# Designing an antibody Fv against K structural protein

A loop histidine, able both to stack and to hydrogen bond, marks this site on K structural protein, beside a hydrophobic stretch of strands. All structures and outcomes here come from computation, with nothing measured by experiment.

Target sequence: MDLNLKVESFTQDRRDWLGSAHGTDAPVSVTLDVSKFTKATHYPDGYIKSGLPLGKITTGGKYGPYDDTATDGRQTLVGFLFTAQDVDARKVASTSVVGSMLIHCFIREAKLPVAVDAAGKTDVAGRIIFV

Starting Fv: VH: DVQLQESGPSLVKPSQTLSLTCSVTGDSISLYFWSWIRKFPGNRLEYMGYVFFASDTSYNPSLKSRISITRDTSKNQYYLDLNSVTTEDTATYYCANVLPEYWGQGTLVTVSA VL: DIVLTQSPATLSVTPGNSVSLSCRASQSVNTALHWYQQKSHESPRLLIKYASTRASGIPSRFRGRGRGTRFRLSINSVETEDFGMYFCQQFYNETFTFGGGTKLEIK

Predicted complex (target, then binder):
């Protein structure tokens, strides 16, 4: 029952934030550091939505939510989470979840789960286009 | 620090193929969108199209039967081929990134008999 | 295709005065619109990104505004180096287009 409910929630993540099919056939595999995510902000329903903007944590090479106030590398936008990621906070003993990230694509800015500022748009200029 | 430079012929005869090369320095072309843009006499700009990863392209519909934009990541170059040119294709041709902030110097191509 | 109509086609101004250039889209482009300047014998220069953000190194006398179908570029206190062509460009869909341009010339 619980597994079926979580699967149904993932399949309802429609990726409305994609502006086209460009780049969707070559996502990059990434490891998310769940300790950098906050339930109230990033996964209030138990999963991290696709389209979440991501930055790379310099030490260890994992990824977390883009945050222009961070100092650990996440202050630089790298890409967008391609597939929603299940994060059951009570069952996750590991701080890591494997997912995929788009690094060259068209983005419908108004459909993103979290807005991207001008600094973030500059970080990805030339490979990611906001419409 | 990214620099683009066009190269190719300055004179092409009608019905021939116009072929230009853009050489990019200062960054790899492999993950970015790259474009060709031309300026006609009379100061009208036309966005011709772009190419990016896996040679995926978008072309101006007015050109799509005649245009090809390709790339060679090993040479860090991308190319314009425009088939069956006429005197109306006389323009200054620019290579540029996709929304362009970086432009080449432009090269004037004249199509005449 | 999304058509961008720039007006006026030519704008004559005495240096020191301020001007406003118009760009109108045939359908909404949200804020997916850039402004360019092109002086004689030079490549175009990006002035304004995403309708309202000045590009790096662009003087504060240049200001962009608008959303949807109506956009304006303002130049406060025009300087002699500002004369030339100005273009808007949309990238809302995958077929990118330029406006026809406005020529800014000395009166």

Binder residues carry H: (heavy) or L: (light), while target residues have no prefix. Numbering runs sequentially along each chain, without an antibody scheme.

Initially, H:F52, H:D56 and L:E94 surround H22, while H:V98, H:L99 and L:F91 cover I129. Each mutant is compared with the parent sequence, meaning the best design so far.

## 1. F to A at position H:53

This mutant seems, by prediction, to bind more strongly than the parent sequence, and replaces it. The CDR-H2 phenylalanine lies against A26 and H104, whereas alanine makes no lasting contact. H:F33 also leaves F106, and L:E94 stops packing against H22. Lost contacts do not explain a gain, though the ring may have crowded this edge.

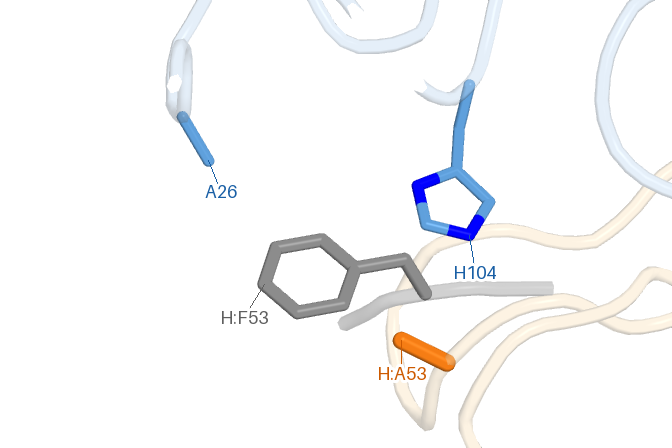
F to A at position H:53, with the old side chain gray, the new one orange and target residues A26 and H104 blue. These views use one predicted model apiece and draw its polar contacts as dashes; the description keeps to bonds found in a majority of the models.

## 2. P to K at position H:100

Introduce this change and predicted binding declines steeply. The CDR-H3 proline has no stable target contact, yet the lysine mutant cannot be placed reliably. Proline restricts the backbone, so it may support this version of the loop. The parent sequence stays.

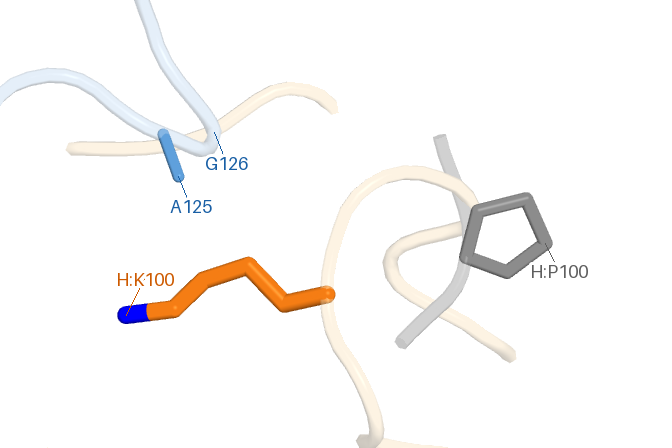
P to K at position H:100, overlaid on the earlier pose beside A125 and G126.

## 3. Y to R at position L:92

The binder bearing this change is predicted to engage the target more tightly, and becomes the parent sequence. Tyrosine in CDR-L3 rests on V131, which arginine only grazes. Elsewhere, H:F33 regains F106, L:E94 packs against H22 again and H:F52 reaches G23. Because V131 ends the target chain, its terminal carboxylate might favor a positive neighbor.

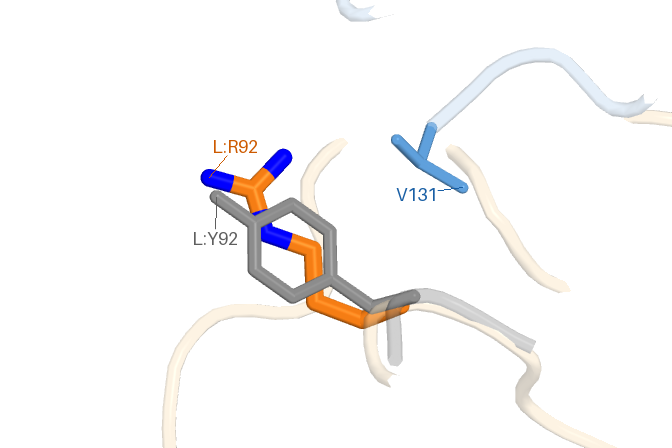
Y to R at position L:92, beside V131.

## 4. L to F at position H:99

In the model, this mutant appears to bind far less strongly and is dropped. Leucine sits against I129, a natural aliphatic pairing, while phenylalanine leaves the binding arrangement uncertain. The larger ring may not fit with the surrounding loops as they stand.

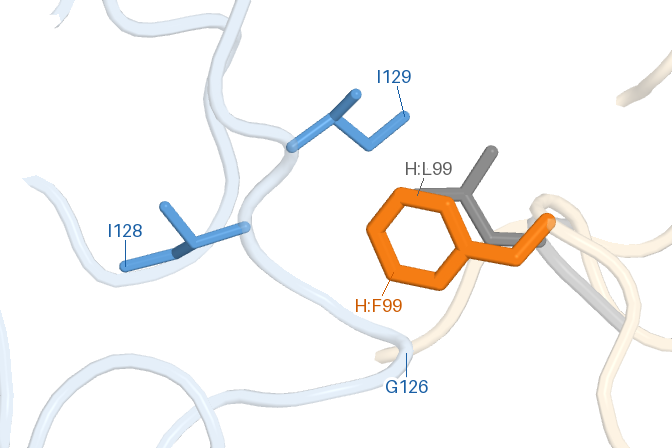
L to F at position H:99, with G126, I128 and I129.

## 5. A to F at position H:53, S to G at H:55, E to D at H:101, R to Y at L:92

Make these changes and the result is a large predicted decline, so none is kept. In the parent sequence, H:A53 and H:S55 hold no steady contact, H:E101 brushes A125 and L:R92 brushes V131. The mutant has no dependable pose. Undoing both earlier gains is a plausible cause, but no change is isolated.

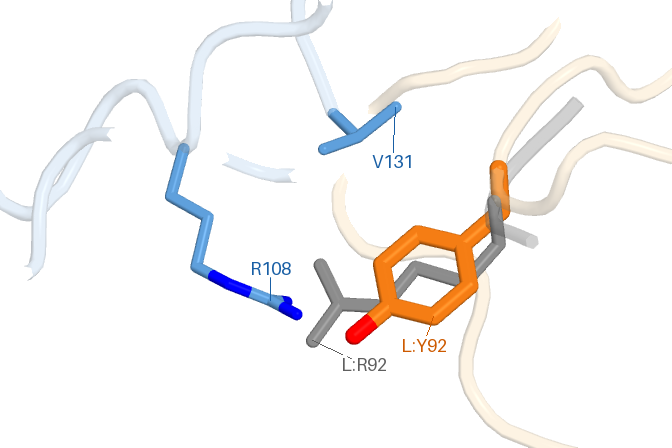
R to Y at position L:92, with R108 and V131.

## 6. L to V at position H:31, Y to K at H:50, D to N at H:56, F to V at L:91

This binder is expected to engage far less tightly, and is discarded. Beforehand, H:L31 skims H104 and R127, H:Y50 lies against H22 and F106, H:D56 hydrogen bonds to H22 and the G23 backbone, and L:F91 covers I129. Afterward, no trustworthy complex emerges. Removing aromatic surface while altering the partners of H22 may be too disruptive.

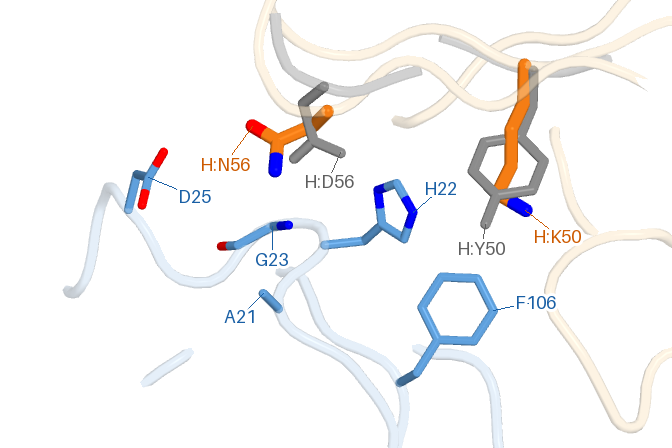
D to N at position H:56 and Y to K at H:50, overlaid on the earlier pose with A21, H22, G23, D25 and F106.

## 7. P to K at position H:100, with L:R92 present

This mutant seems to bind far less strongly in the prediction, so the parent sequence stands. Lysine reaches A125, which proline does not, while L:E94 gains F106 and L:F96 gains I129. However, H:F33 loses H22, H:Y50 loses F106 and H:F52 loses G23. The new contact may come at the expense of heavy-chain seating.

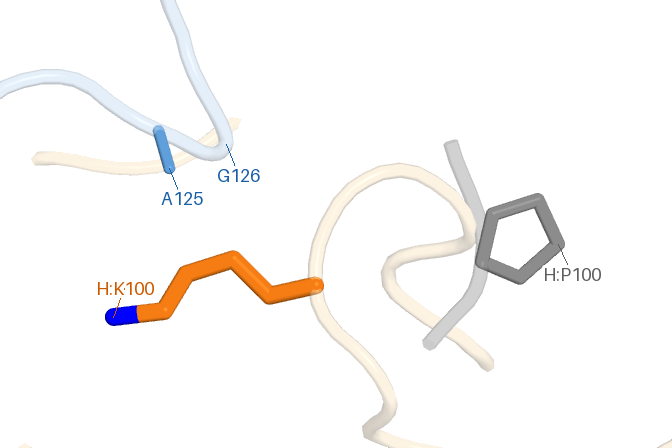
P to K at position H:100 near A125 and G126, with the old binder overlaid on the new pose.

## 8. L to M at position H:31, Y to N at H:32, Y to F at H:50, N to T at H:97

Introduce this set and computed binding hardly shifts, leaving the parent sequence in place. H:M31 makes a backbone hydrogen bond with H104, which leucine only skims. H:N32 keeps tyrosine's contact with G126 but not R127, and H:T97 loses a faint touch on G126. H:F50 still meets H22 and F106, suggesting that the ring matters more than its hydroxyl, although gains and losses could cancel.

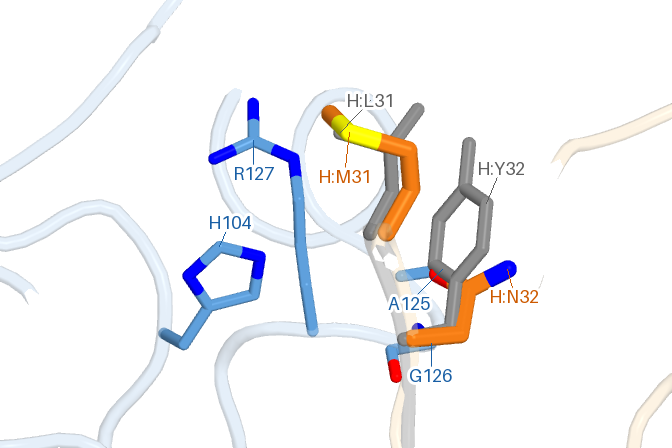
Y to N at position H:32 and L to M at H:31, with H104, A125, G126 and R127.

## 9. A to G at position H:54, S to G at H:55, L to F at H:99, P to K at H:100

The binder bearing these changes is modelled as engaging more tightly, and all are carried forward. H:G54 newly brushes D25, and position H:55 still lacks a lasting contact. H:F99 takes over leucine's place on I129, and H:K100 adds packing along A125 and G126. H:F33 gains packing against G126 but leaves H22 and H104, H:F52 gains H22 and C105, and H:Y32 releases R127.

Both CDR-H3 changes fare badly alone. They may accommodate each other, or the flexible CDR-H2 glycines may let the binder settle differently.

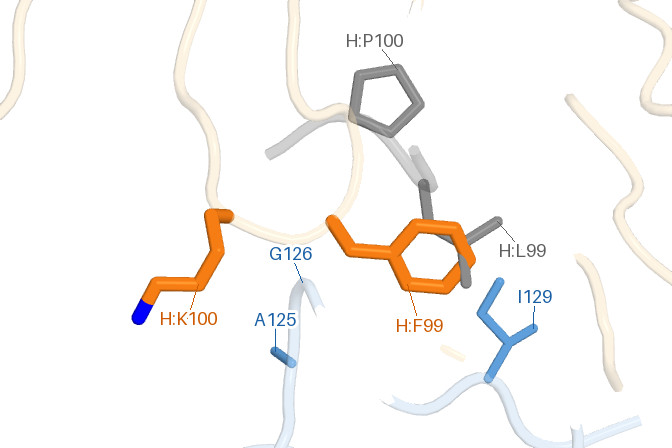
L to F at position H:99 and P to K at H:100, with A125, G126 and I129.

## 10. R to T at position L:92

The threonine mutant appears to bind far less strongly in the model and is set aside. Both side chains merely graze V131. H:F33 gains F106 and R127, and L:E94 gains F106, but H:Y50 and H:F52 lose F106 and H:N97 loses its hydrogen bond to the G126 backbone. Arginine's charge or length may influence how the whole Fv sits.

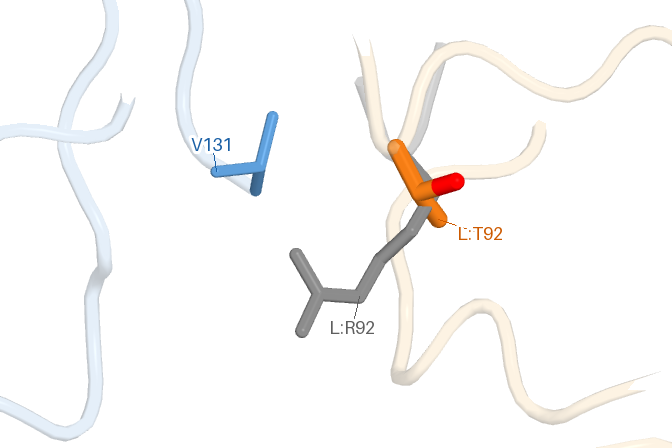
R to T at position L:92, beside V131.

## 11. F to I at position H:99

Put isoleucine here and predicted binding falls sharply, so phenylalanine stays. Isoleucine keeps I129 and adds G126, while H:L31 and H:Y32 gain R127. H:F33 trades packing against G126 for F106, which H:F52 loses. Hydrophobicity alone seems insufficient, perhaps because a branched side chain seats the loop differently from a flat ring.

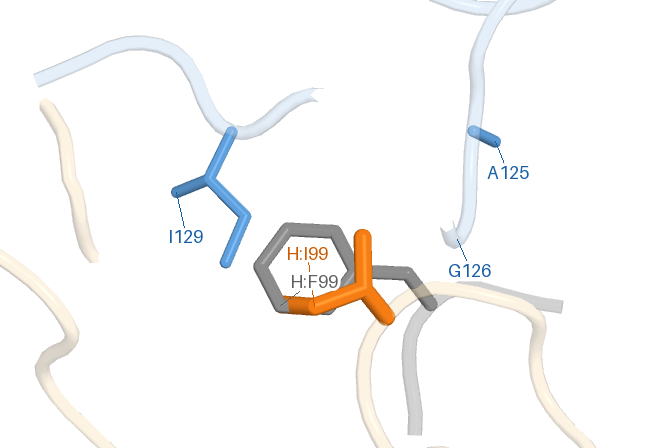
F to I at position H:99, with A125, G126 and I129.

## 12. K to N at position H:100

The binder bearing asparagine is predicted to hold the target far less tightly and is not kept. Lysine's contacts with A125 and G126 vanish. H:F33 shifts its packing from G126 to F106 and R127, and H:F52 loses G23 and C105. Asparagine is probably too short to replace lysine's run of methylenes.

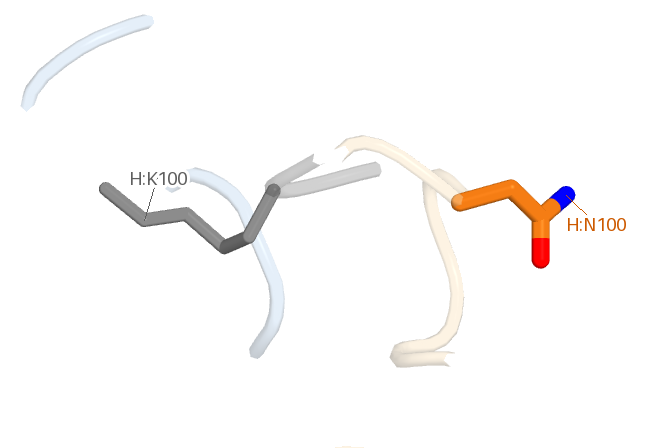
K to N at position H:100, with the old binder overlaid on the new pose.

## 13. R to L at position L:92

By computation, this mutant seems to bind far less strongly, and arginine remains. Its light touch on V131 gives way to a complex that cannot be modelled with confidence. Leucine might look a natural partner for valine, but like tyrosine and threonine it lacks the positive charge this position may prefer.

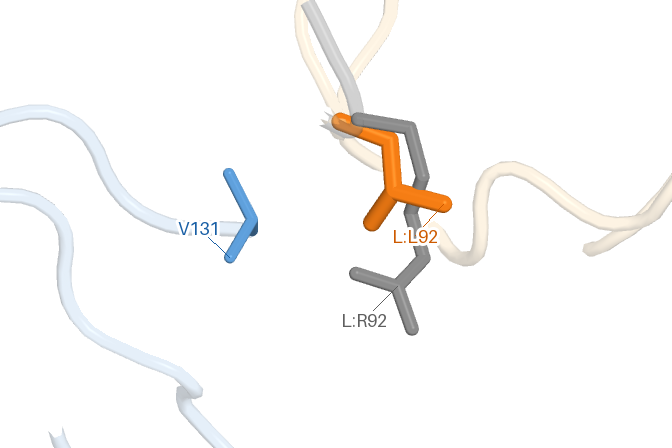
R to L at position L:92, overlaid on the earlier pose beside V131.

## 14. S to Y at position H:30

Introduce tyrosine and expected binding declines, so the parent sequence is retained. The CDR-H1 serine just reaches H104, whereas tyrosine finds no steady partner, although H:Y32 regains R127. These small shifts do not clearly explain the loss.

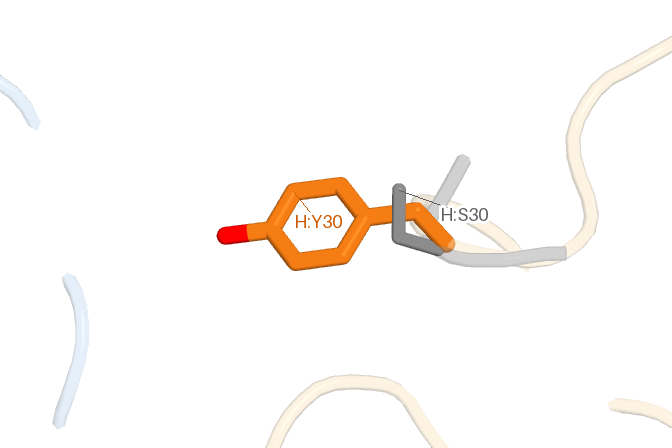
S to Y at position H:30 in close-up.

## 15. L to F at position H:31, Y to F at H:32, F to L at H:99, Y to H at L:50

With these changes the binder is predicted to engage far less tightly, and none is adopted. In the parent sequence, H:L31 skims H104 and R127, H:Y32 meets G126 and H:F99 covers I129. L:Y50 lies against K121 and F130 and hydrogen bonds to the F130 backbone. The mutant has no reliable placement. Histidine may be too short for that bond, and leucine may no longer suit CDR-H3, but the effects cannot be separated.

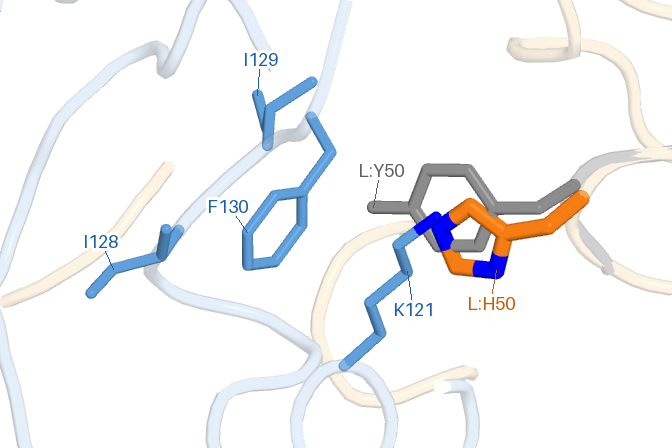
Y to H at position L:50, overlaid on the earlier pose with K121, I128, I129 and F130.

## The resulting design

Mutant 9 is the best overall, with predicted binding far above that of the start. It carries H:A53, H:G54, H:G55, H:F99, H:K100 and L:R92.

Final sequence: VH: DVQLQESGPSLVKPSQTLSLTCSVTGDSISLYFWSWIRKFPGNRLEYMGYVFAGGDTSYNPSLKSRISITRDTSKNQYYLDLNSVTTEDTATYYCANVFKEYWGQGTLVTVSA VL: DIVLTQSPATLSVTPGNSVSLSCRASQSVNTALHWYQQKSHESPRLLIKYASTRASGIPSRFRGRGRGTRFRLSINSVETEDFGMYFCQQFRNETFTFGGGTKLEIK

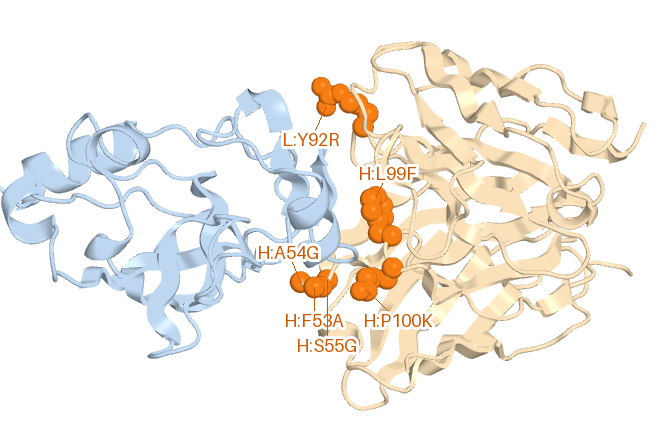
The final complex, with the target pale blue, the binder pale orange and side chains that differ from the start as orange spheres.

The predictions favor aromatic cover for the hydrophobic strands: H:F33, H:F52, H:F99, L:F91 and L:F96 on I129, and H:Y50, H:F52 and L:F96 on F106. Around H22 they favor hydrogen-bonding side chains, with H:Y50 bonding to the histidine, H:D56 to the G23 backbone and L:E94 to S20. Further bonds link H:N97 and the H:F33 backbone to G126, L:Y50 to F130 and L:K49 to T122, though these positions are not tested singly.

At the edges, the models prefer a small residue at H:53, serine over tyrosine at H:30, and arginine at L:92 despite its slight contact. In CDR-H3 they favor a ring at H:99 and a long lysine at H:100, introduced together with the CDR-H2 glycines. They argue against making either CDR-H3 change alone, shrinking either residue afterward, or placing a neutral side chain at L:92.